The binder covers a largely helical surface of a PadR family transcriptional regulator from a Clostridiaceae bacterium, along with the edge of some neighboring strands. This surface mixes exposed tyrosines with positively charged side chains.

Target sequence: MYDTLVTLKRGLTEILALRLLLEGDQYGYQFVRLIRERSEGKVSLTEGALYTTLYRLEAAGHVTSEDTLVGLKRRRRYYKISDQGRQYAADEIKKYERLSEGVMAVLHYKPKSKSAK

The binder is a nanobody, numbered sequentially along its chain rather than by an antibody scheme.

Starting sequence: QVQLVESGGGLVQPGGRLRLSCAASGFTFSSAVMQWYRQSPGTERELVAAIGPSEGWLDYGDSVKGRFTISRDNAKTTVYLEMNSLKPEDTATYYCSANEDDAEYWGRGTQVTVSS

Predicted complex (target, then binder):
């Protein structure tokens, strides 16, 4: 059985990560926290799903990352969107917005009644 | 069938060290992002460490403060967590996790208890 929800989550994770990176550079933990906070708990992603997405985006050249030392010896991976990535993000967000509008149009469609009003 | 089997947990004194192992099978280990999470009763699960398919791609949770090191051995399809300078607040069930593209897998966990 094909899991349509899994496919939607993958595309959703990418769009949300790119949107946050357009606002500024991010540490990995900030993505999960900000997505949960801004969605008021309606969207919840694991760090593993997010890291897999970030890894793919970096491999495609849309994102770069580097390790930084924070405090005494805490290592954190810091993510930045590249110039190529900014264009990719703009395009993919627009595609998603268009898709989302189409989905909502279907879900909210009110067919005409047999007694025509 | 996918399996993630954690081992190496146990009781240890404060200041001690432990090495956790997670033996993996049933998926393409070399392409997966591997993680360690932990959870204590009454708390949310938290990320401890993550390692990408390339060993240079690493991330760590805030609470471990450079005391823990994640590593992987693709030939043995195993991910490790070296835990040093253990504290009572590190007491938790530690879970191995894997993400391979659209799939997410979890182990059953191994208990780590840090107590006098």
């Amino acid at each position: 059985m094909y899991d349509t929800l899994v496919t939607l989550k993958r595309g959703l994770t990418e769009i949300l990560a790119l949107r946050l990176l357009l606002e500024g550079d991010q540490y990995g933990y900030q993505f999960v926290r900000l997505i949960r906070e801004r969605s008021e708990g309606k969207v919840s992603l694991t760090e593993g799903a997010l890291y897999t997405t970030l890894y793919r985006l970096e491999a495609a050249g849309h994102v770069t990352s580097e390790d930084t030392l924070v405090g005494l010896k805490r290592r954190r991976r810091y993510y930045k969107i590249s110039d190529q990535g900014r264009q990719y993000a703009a395009d993919e967000i627009k595609k998603y917005e268009r898709l989302s509008e189409g989905v909502m149009a279907v879900l909210h469609y009110k067919p005409k009644s047999k007694s025509a009003k | 069938q996918v399996q993630l089997v954690e081992s190496g947990g146990g009781l240890v004194q404060p200041g001690g060290r432990l090495r956790l192992s997670c033996a993996a099978s049933g998926f393409t280990f070399s392409s997966a992002v591997m993680q360690w999470y932990r959870q204590s009763p009454g708390t949310e699960r938290e990320l401890v460490a993550a390692i990408g398919p390339s060993e240079g791609w690493l991330d760590y949770g805030d609470s471990v403060k450079g005391r823990f090191t994640i590593s992987r051995d693709n030939a043995k399809t195993t991910v490790y967590l070296e835990m040093n300078s253990l504290k009572p607040e590190d007491t938790a069930t530690y879970y191995c996790s894997a993400n391979e593209d659209d799939a997410e897998y979890w182990g059953r966990g191994t208990q780590v208890t840090v107590s006098s």

At the outset, the binder's CDR2 loop lies against target Y51, Y55 and R77, while CDR3 reaches target R10, T46, G48 and R56. All structures here, and all verdicts on binding, are computed rather than measured. Each trial alters the best design so far, called the incumbent, and is compared with it.

## Trial 1

What happens with V33I, D59H and N99S, one change in each CDR?

Result: The set is predicted to be harmful, and the incumbent stays. Originally, binder V33 touches target Y51 and T52, D59 hydrogen-bonds to target Y51 and the R77 backbone, and N99 rests on target G48. The variant has no reliable pose, and no single change can be blamed.

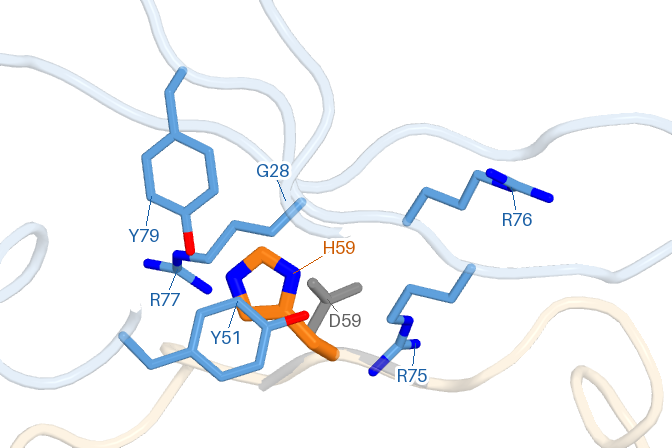
D59H overlaid on the earlier pose near target Y51 and R77, with the old side chain gray, the new one orange and target residues blue. Here and below, any dashes link polar atoms that lie close in one sampled model; the text counts only contacts that most of the models share.

## Trial 2

How does D102S in CDR3 fare?

Result: It is predicted to be harmless but no gain, so it is not kept. Serine still touches target R10 but gives up aspartate's salt bridge to it and the contact with target V6. Binder W57 also loses target Y55. The salt bridge therefore seems dispensable.

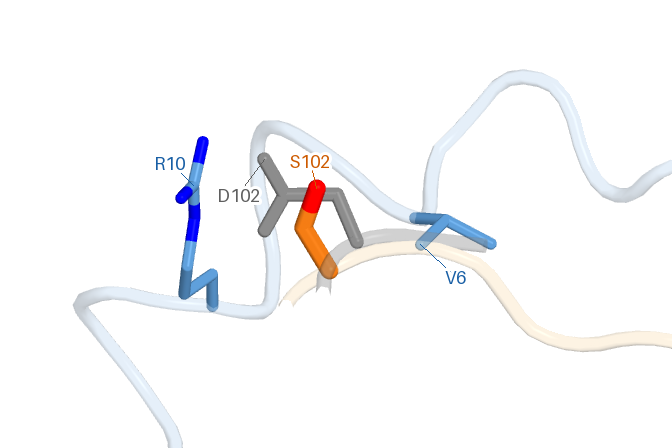
D102S beside target V6 and R10.

## Trial 3

What does N99D do by itself in CDR3?

Result: The calculation disfavors it, and it is dropped. Asparagine sits against target G48, whereas aspartate yields no dependable pose. The two are similar in shape, so the added charge or the lost hydrogen-bond donor may be responsible.

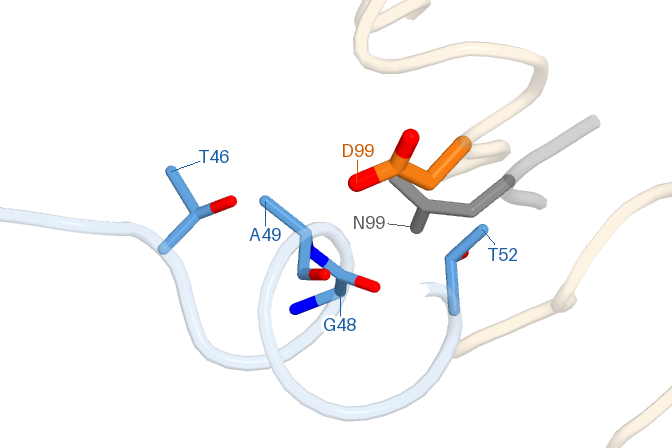
N99D near target T46, G48 and T52.

## Trial 4

What about an aromatic ring in CDR3, with D102F?

Result: Affinity is expected to stay about the same, and the incumbent stands. Phenylalanine packs against target R10, T13 and A49, which may roughly offset the lost salt bridge.

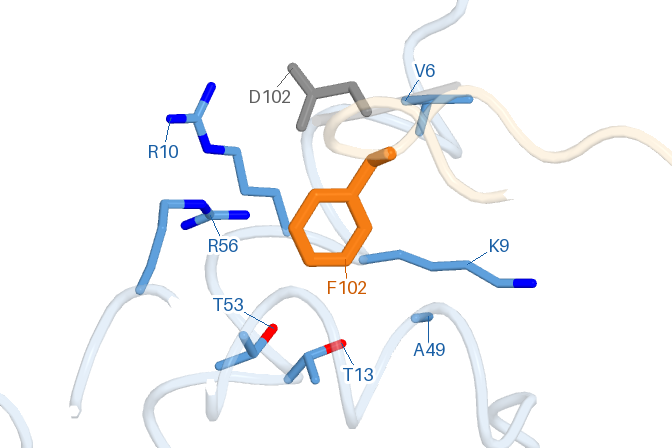
D102F among target R10, T13 and A49.

## Trial 5

What follows from G52V in CDR2?

Result: This change is expected to enhance affinity and enters the incumbent. Glycine has no lasting contact, but valine packs against target Y55. Covering that ring with a nonpolar side chain plausibly outweighs the loss of a hydrogen bond from the binder's G56 backbone to target R77.

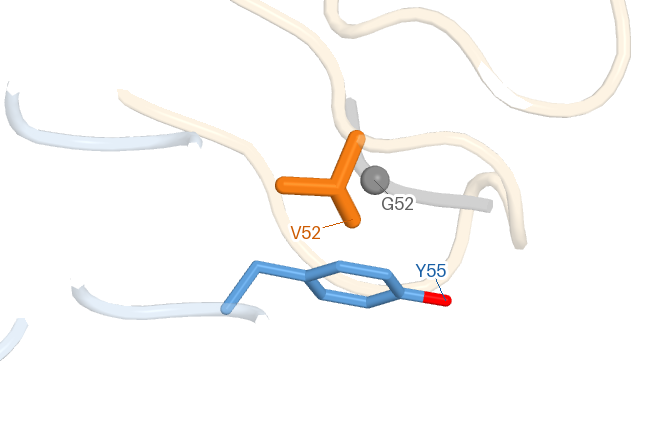
G52V beside target Y55.

## Trial 6

How do V33T in CDR1 and V52M and D59P in CDR2 work together?

Result: They are disfavored by the calculation and discarded. Threonine gains a hydrogen bond to target T52, and methionine reaches both target Y51 and Y55, but proline cannot keep aspartate's hydrogen bond to Y51. The pose shifts, costing binder Y37 its bond to target E47, A50 its contact with target Y51, and W57 its contact with target Y79. Local gains can come with losses across the interface.

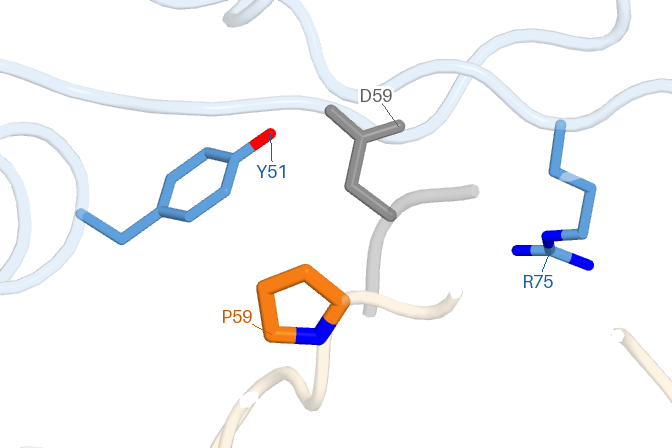
D59P near target Y51 and R75.

## Trial 7

What is the effect of N99T in CDR3?

Result: It is predicted to be harmful, so asparagine stays. Threonine touches target G48 just as asparagine does, and binder S54 even gains contact with target Y55. The contacts do not explain this outcome.

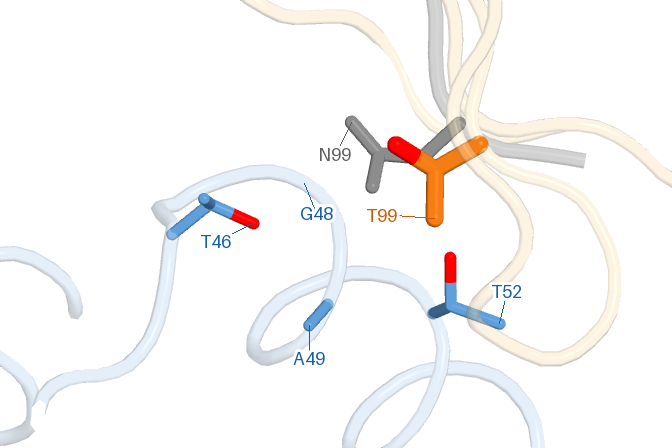
N99T near target G48 and T52.

## Trial 8

What if the side chain shrinks in CDR2, with V52A?

Result: Reduced affinity is expected, and valine is retained. Alanine still touches target Y55, but its lone methyl group presumably covers less of the ring. Valine now outperforms both smaller residues tried here.

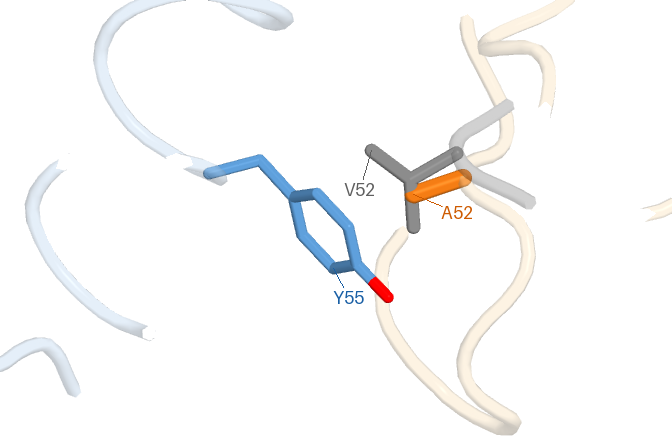
V52A beside target Y55.

## Trial 9

How does S54E in CDR2 compare?

Result: The calculation disfavors it, leaving the incumbent in place. Serine and glutamate both merely graze target Y55. The longer, charged side chain gains no partner, though the contacts show no clear reason for a penalty.

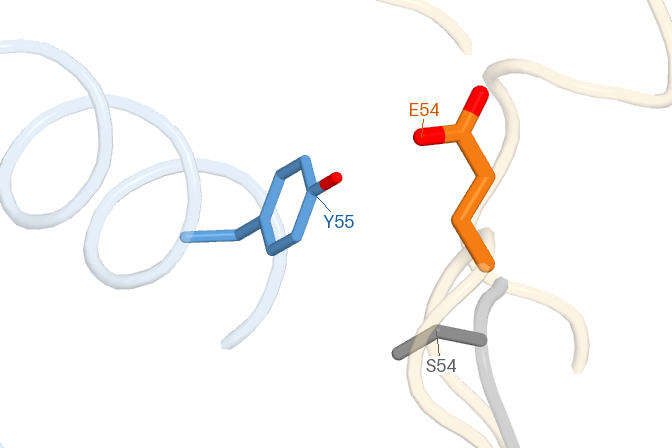
S54E near target Y55.

## Trial 10

What comes of combining A50E, S54R and D59P in CDR2?

Result: The combination is predicted to be very harmful and is set aside. In the incumbent, binder A50 and D59 both touch target Y51, and S54 skims target Y55. The variant cannot be placed reliably. Crowding Y51 with glutamate while removing its hydrogen-bond partner is a possible cause, but the changes are not separated.

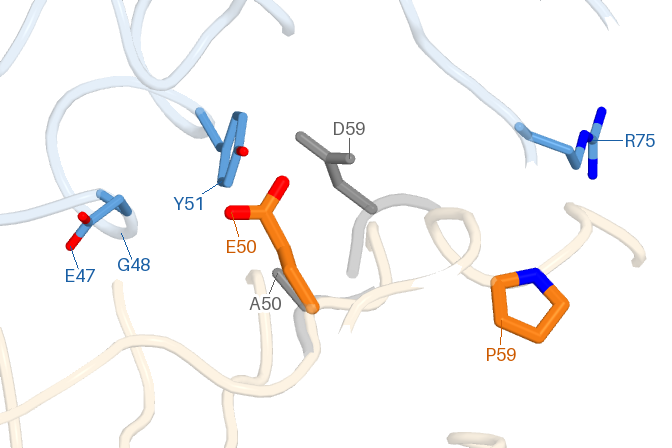
D59P and A50E overlaid on the earlier pose near target E47, G48 and Y51.

## Trial 11

And what of S54D, E55G and L58S, also in CDR2?

Result: These are predicted to be helpful, and all three are carried forward. Aspartate packs against target Y55 and hydrogen-bonds to it, where serine only brushed it. Binder position 55 has no persistent contact before or after, and S58 newly grazes target D67 and R77. Aspartate's short reach may suit the tyrosine better than glutamate's, but glycine could also let the loop settle, so the credit stays with the group.

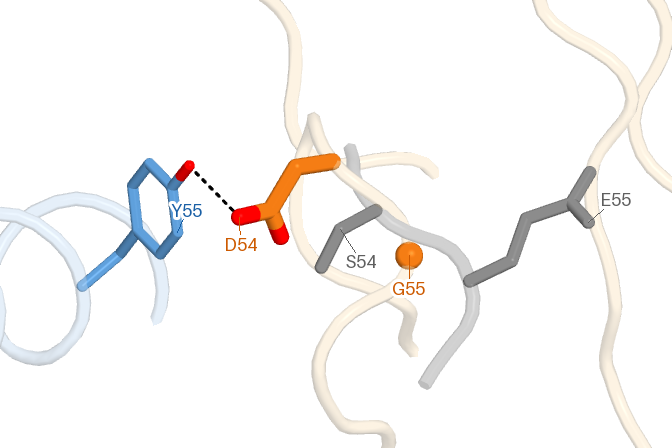
S54D and E55G near target Y55.

## Trial 12

What does shortening an acid in CDR3, E104D, do?

Result: It is predicted to be harmless, with no clear benefit, and is not adopted. Glutamate by now hardly reaches target T46, whereas aspartate packs against it and forms a hydrogen bond. Binder N99 also gains a bond to target T52. Extra hydrogen bonds evidently do not guarantee a better prediction.

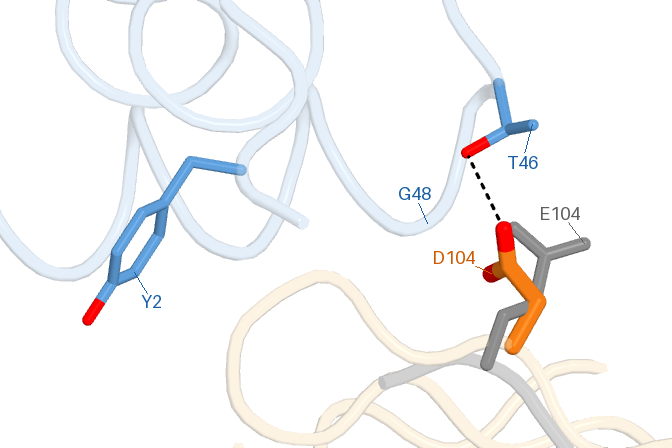
E104D near target T46 and G48.

## Trial 13

How do W57F, S58A and D59Y in CDR2 fare?

Result: They are expected to reduce affinity sharply, and none is kept. Binder W57 spans target Y51, Y55, R77 and Y79 and hydrogen-bonds to target E58; phenylalanine, smaller and without the ring NH, keeps only R77. Alanine loses serine's light contacts. Tyrosine at 59 still touches target Y51 and bonds to Y79, but loses the bonds to Y51 and the R77 backbone. Binder Y37 and L47 lose contacts too. This broad erosion probably outweighs new CDR3 contacts with target T52 and G11.

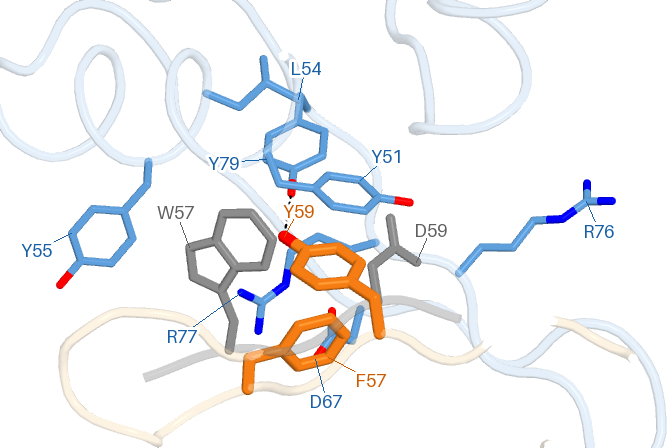
W57F and D59Y among target Y51, Y55, R77 and Y79.

## Trial 14

What happens when A103N accompanies E104D in CDR3?

Result: The pair is favored by the calculation and joins the incumbent. Binder D104 again bonds to target T46, and N99 to target T52. Asparagine at 103 lightly touches target V6, where alanine had no regular partner. Binder D102 gains a salt bridge to target R56, and K65 a contact with target R74. Since E104D alone is neutral, A103N seems to matter, by itself or through the pairing, perhaps by adjusting the loop.

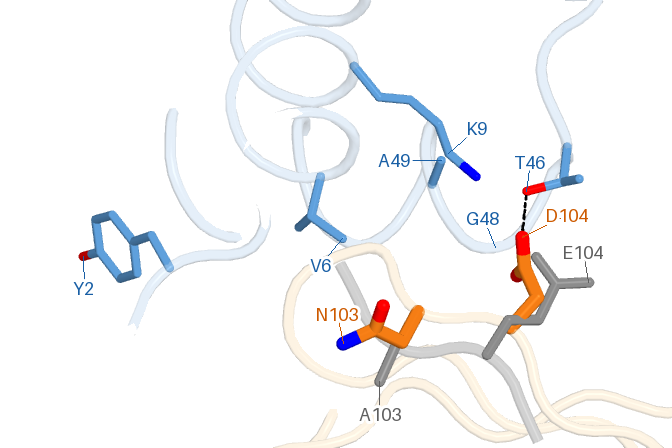
E104D and A103N near target V6, K9 and T46.

## Trial 15

What do Q35H in CDR1 and N99E in CDR3 do together?

Result: The calculation strongly disfavors them, and the incumbent holds. Binder Q35 hydrogen-bonds to the target's G48 backbone, while N99 touches G48 and bonds to target T52. With both amides replaced, no trustworthy pose emerges. This echoes N99D, though histidine may contribute as well.

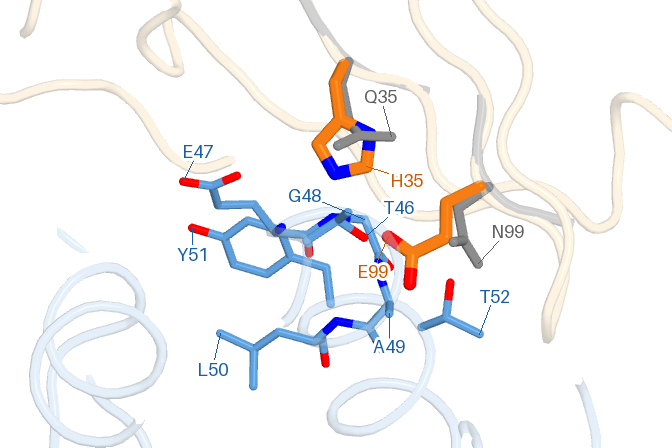
N99E and Q35H overlaid on the earlier pose near target E47, G48 and T52.

## Trial 16

How does D102Y in CDR3 compare?

Result: Enhanced affinity is expected, and tyrosine is carried forward. It trades salt bridges with target R10 and R56 for packing against target K9, R10, A49 and T52, plus a hydrogen bond to target T53. Binder Y60 also gains contact with target R75. Phenylalanine's neutral outcome suggests that the hydroxyl matters, although that trial used an earlier incumbent.

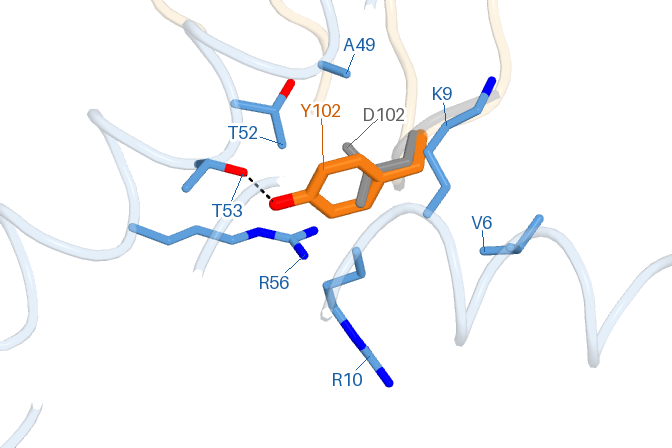
D102Y among target K9, R10, A49, T52 and T53.

## Trial 17

What follows from D54Y and D59E in CDR2 with Y102N in CDR3?

Result: A large reduction in affinity is expected, so the set is discarded. Position 54 loses its hydrogen bond to target Y55 and scarcely touches it. Glutamate at 59 keeps the bond to target Y79 and packing with Y51, but loses the bonds to Y51 and the R77 backbone. Asparagine at 102 retains only target R10. All three sites lose contacts, and their shares of the penalty are unknown.

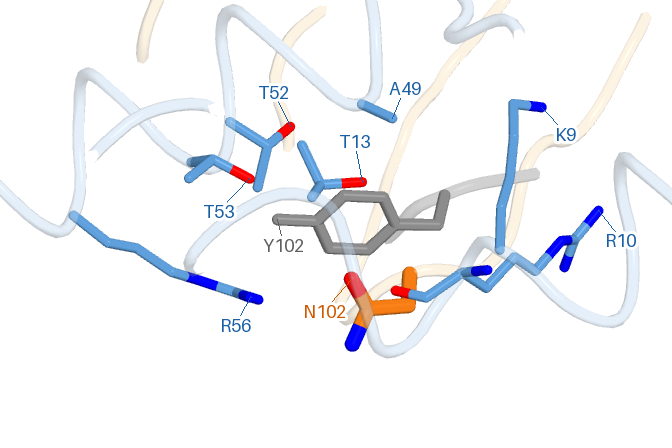
Y102N near target K9, R10 and T53.

## Trial 18

What about an aliphatic side chain in CDR3, with Y102L?

Result: It is predicted to be harmful, and tyrosine remains. Leucine packs against the same target residues, K9, R10, A49 and T52, but cannot hydrogen-bond to target T53. That supports a role for the hydroxyl, though the flat ring may also fit better.

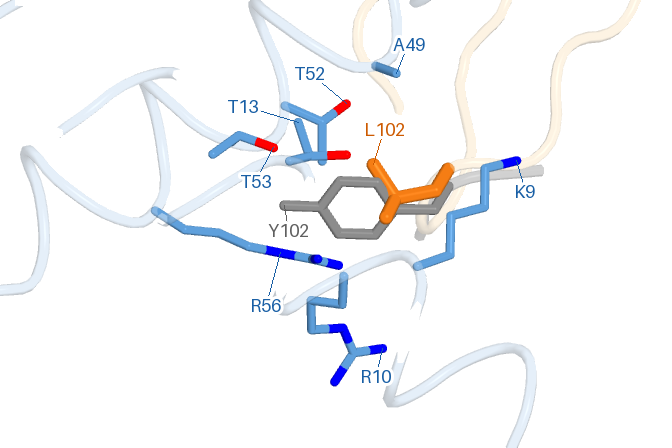
Y102L among target K9, R10, A49, T52 and T53.

## The resulting design

The best design overall comes from trial 16 and carries G52V, S54D, E55G, L58S, D102Y, A103N and E104D. The calculation favors it strongly over the start and models its interface with confidence.

Final sequence: QVQLVESGGGLVQPGGRLRLSCAASGFTFSSAVMQWYRQSPGTERELVAAIVPDGGWSDYGDSVKGRFTISRDNAKTTVYLEMNSLKPEDTATYYCSANEDYNDYWGRGTQVTVSS

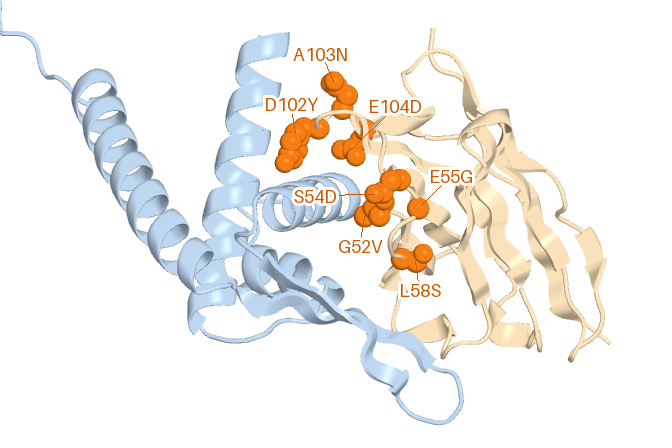
The whole final complex, with the target pale blue, the binder pale orange and side chains that differ from the start as orange spheres.

## What this target wants

The predictions favor close coverage of target Y51 and Y55. Binder V33, L47 and A50 pack against Y51, valine at 52 against Y55, and the broad ring of W57 against both. Short acids supply hydrogen bonds, D54 to Y55 and D59 to target Y51, Y79 and the R77 backbone, although changes to W57 and D59, and the S54D change, appear only in combinations.

Around target G48 and T52, the calculations favor keeping the neutral amides of binder Q35 and N99, with Y37 bonded to target E47. At binder 102 they prefer tyrosine, which both packs and bonds to target T53, over a salt-bridging aspartate. N103 with D104 is favored as a pair, D104 meeting target T46 and K9. Binder E44, D62 and D101 pair with target R36, R76 and R56, but are untested.

The predictions argue against shrinking binder V52, placing glutamate at 54, or swapping Y102 for leucine. Every variant that replaces N99 or D59 is also disfavored, so both are best left alone on this evidence.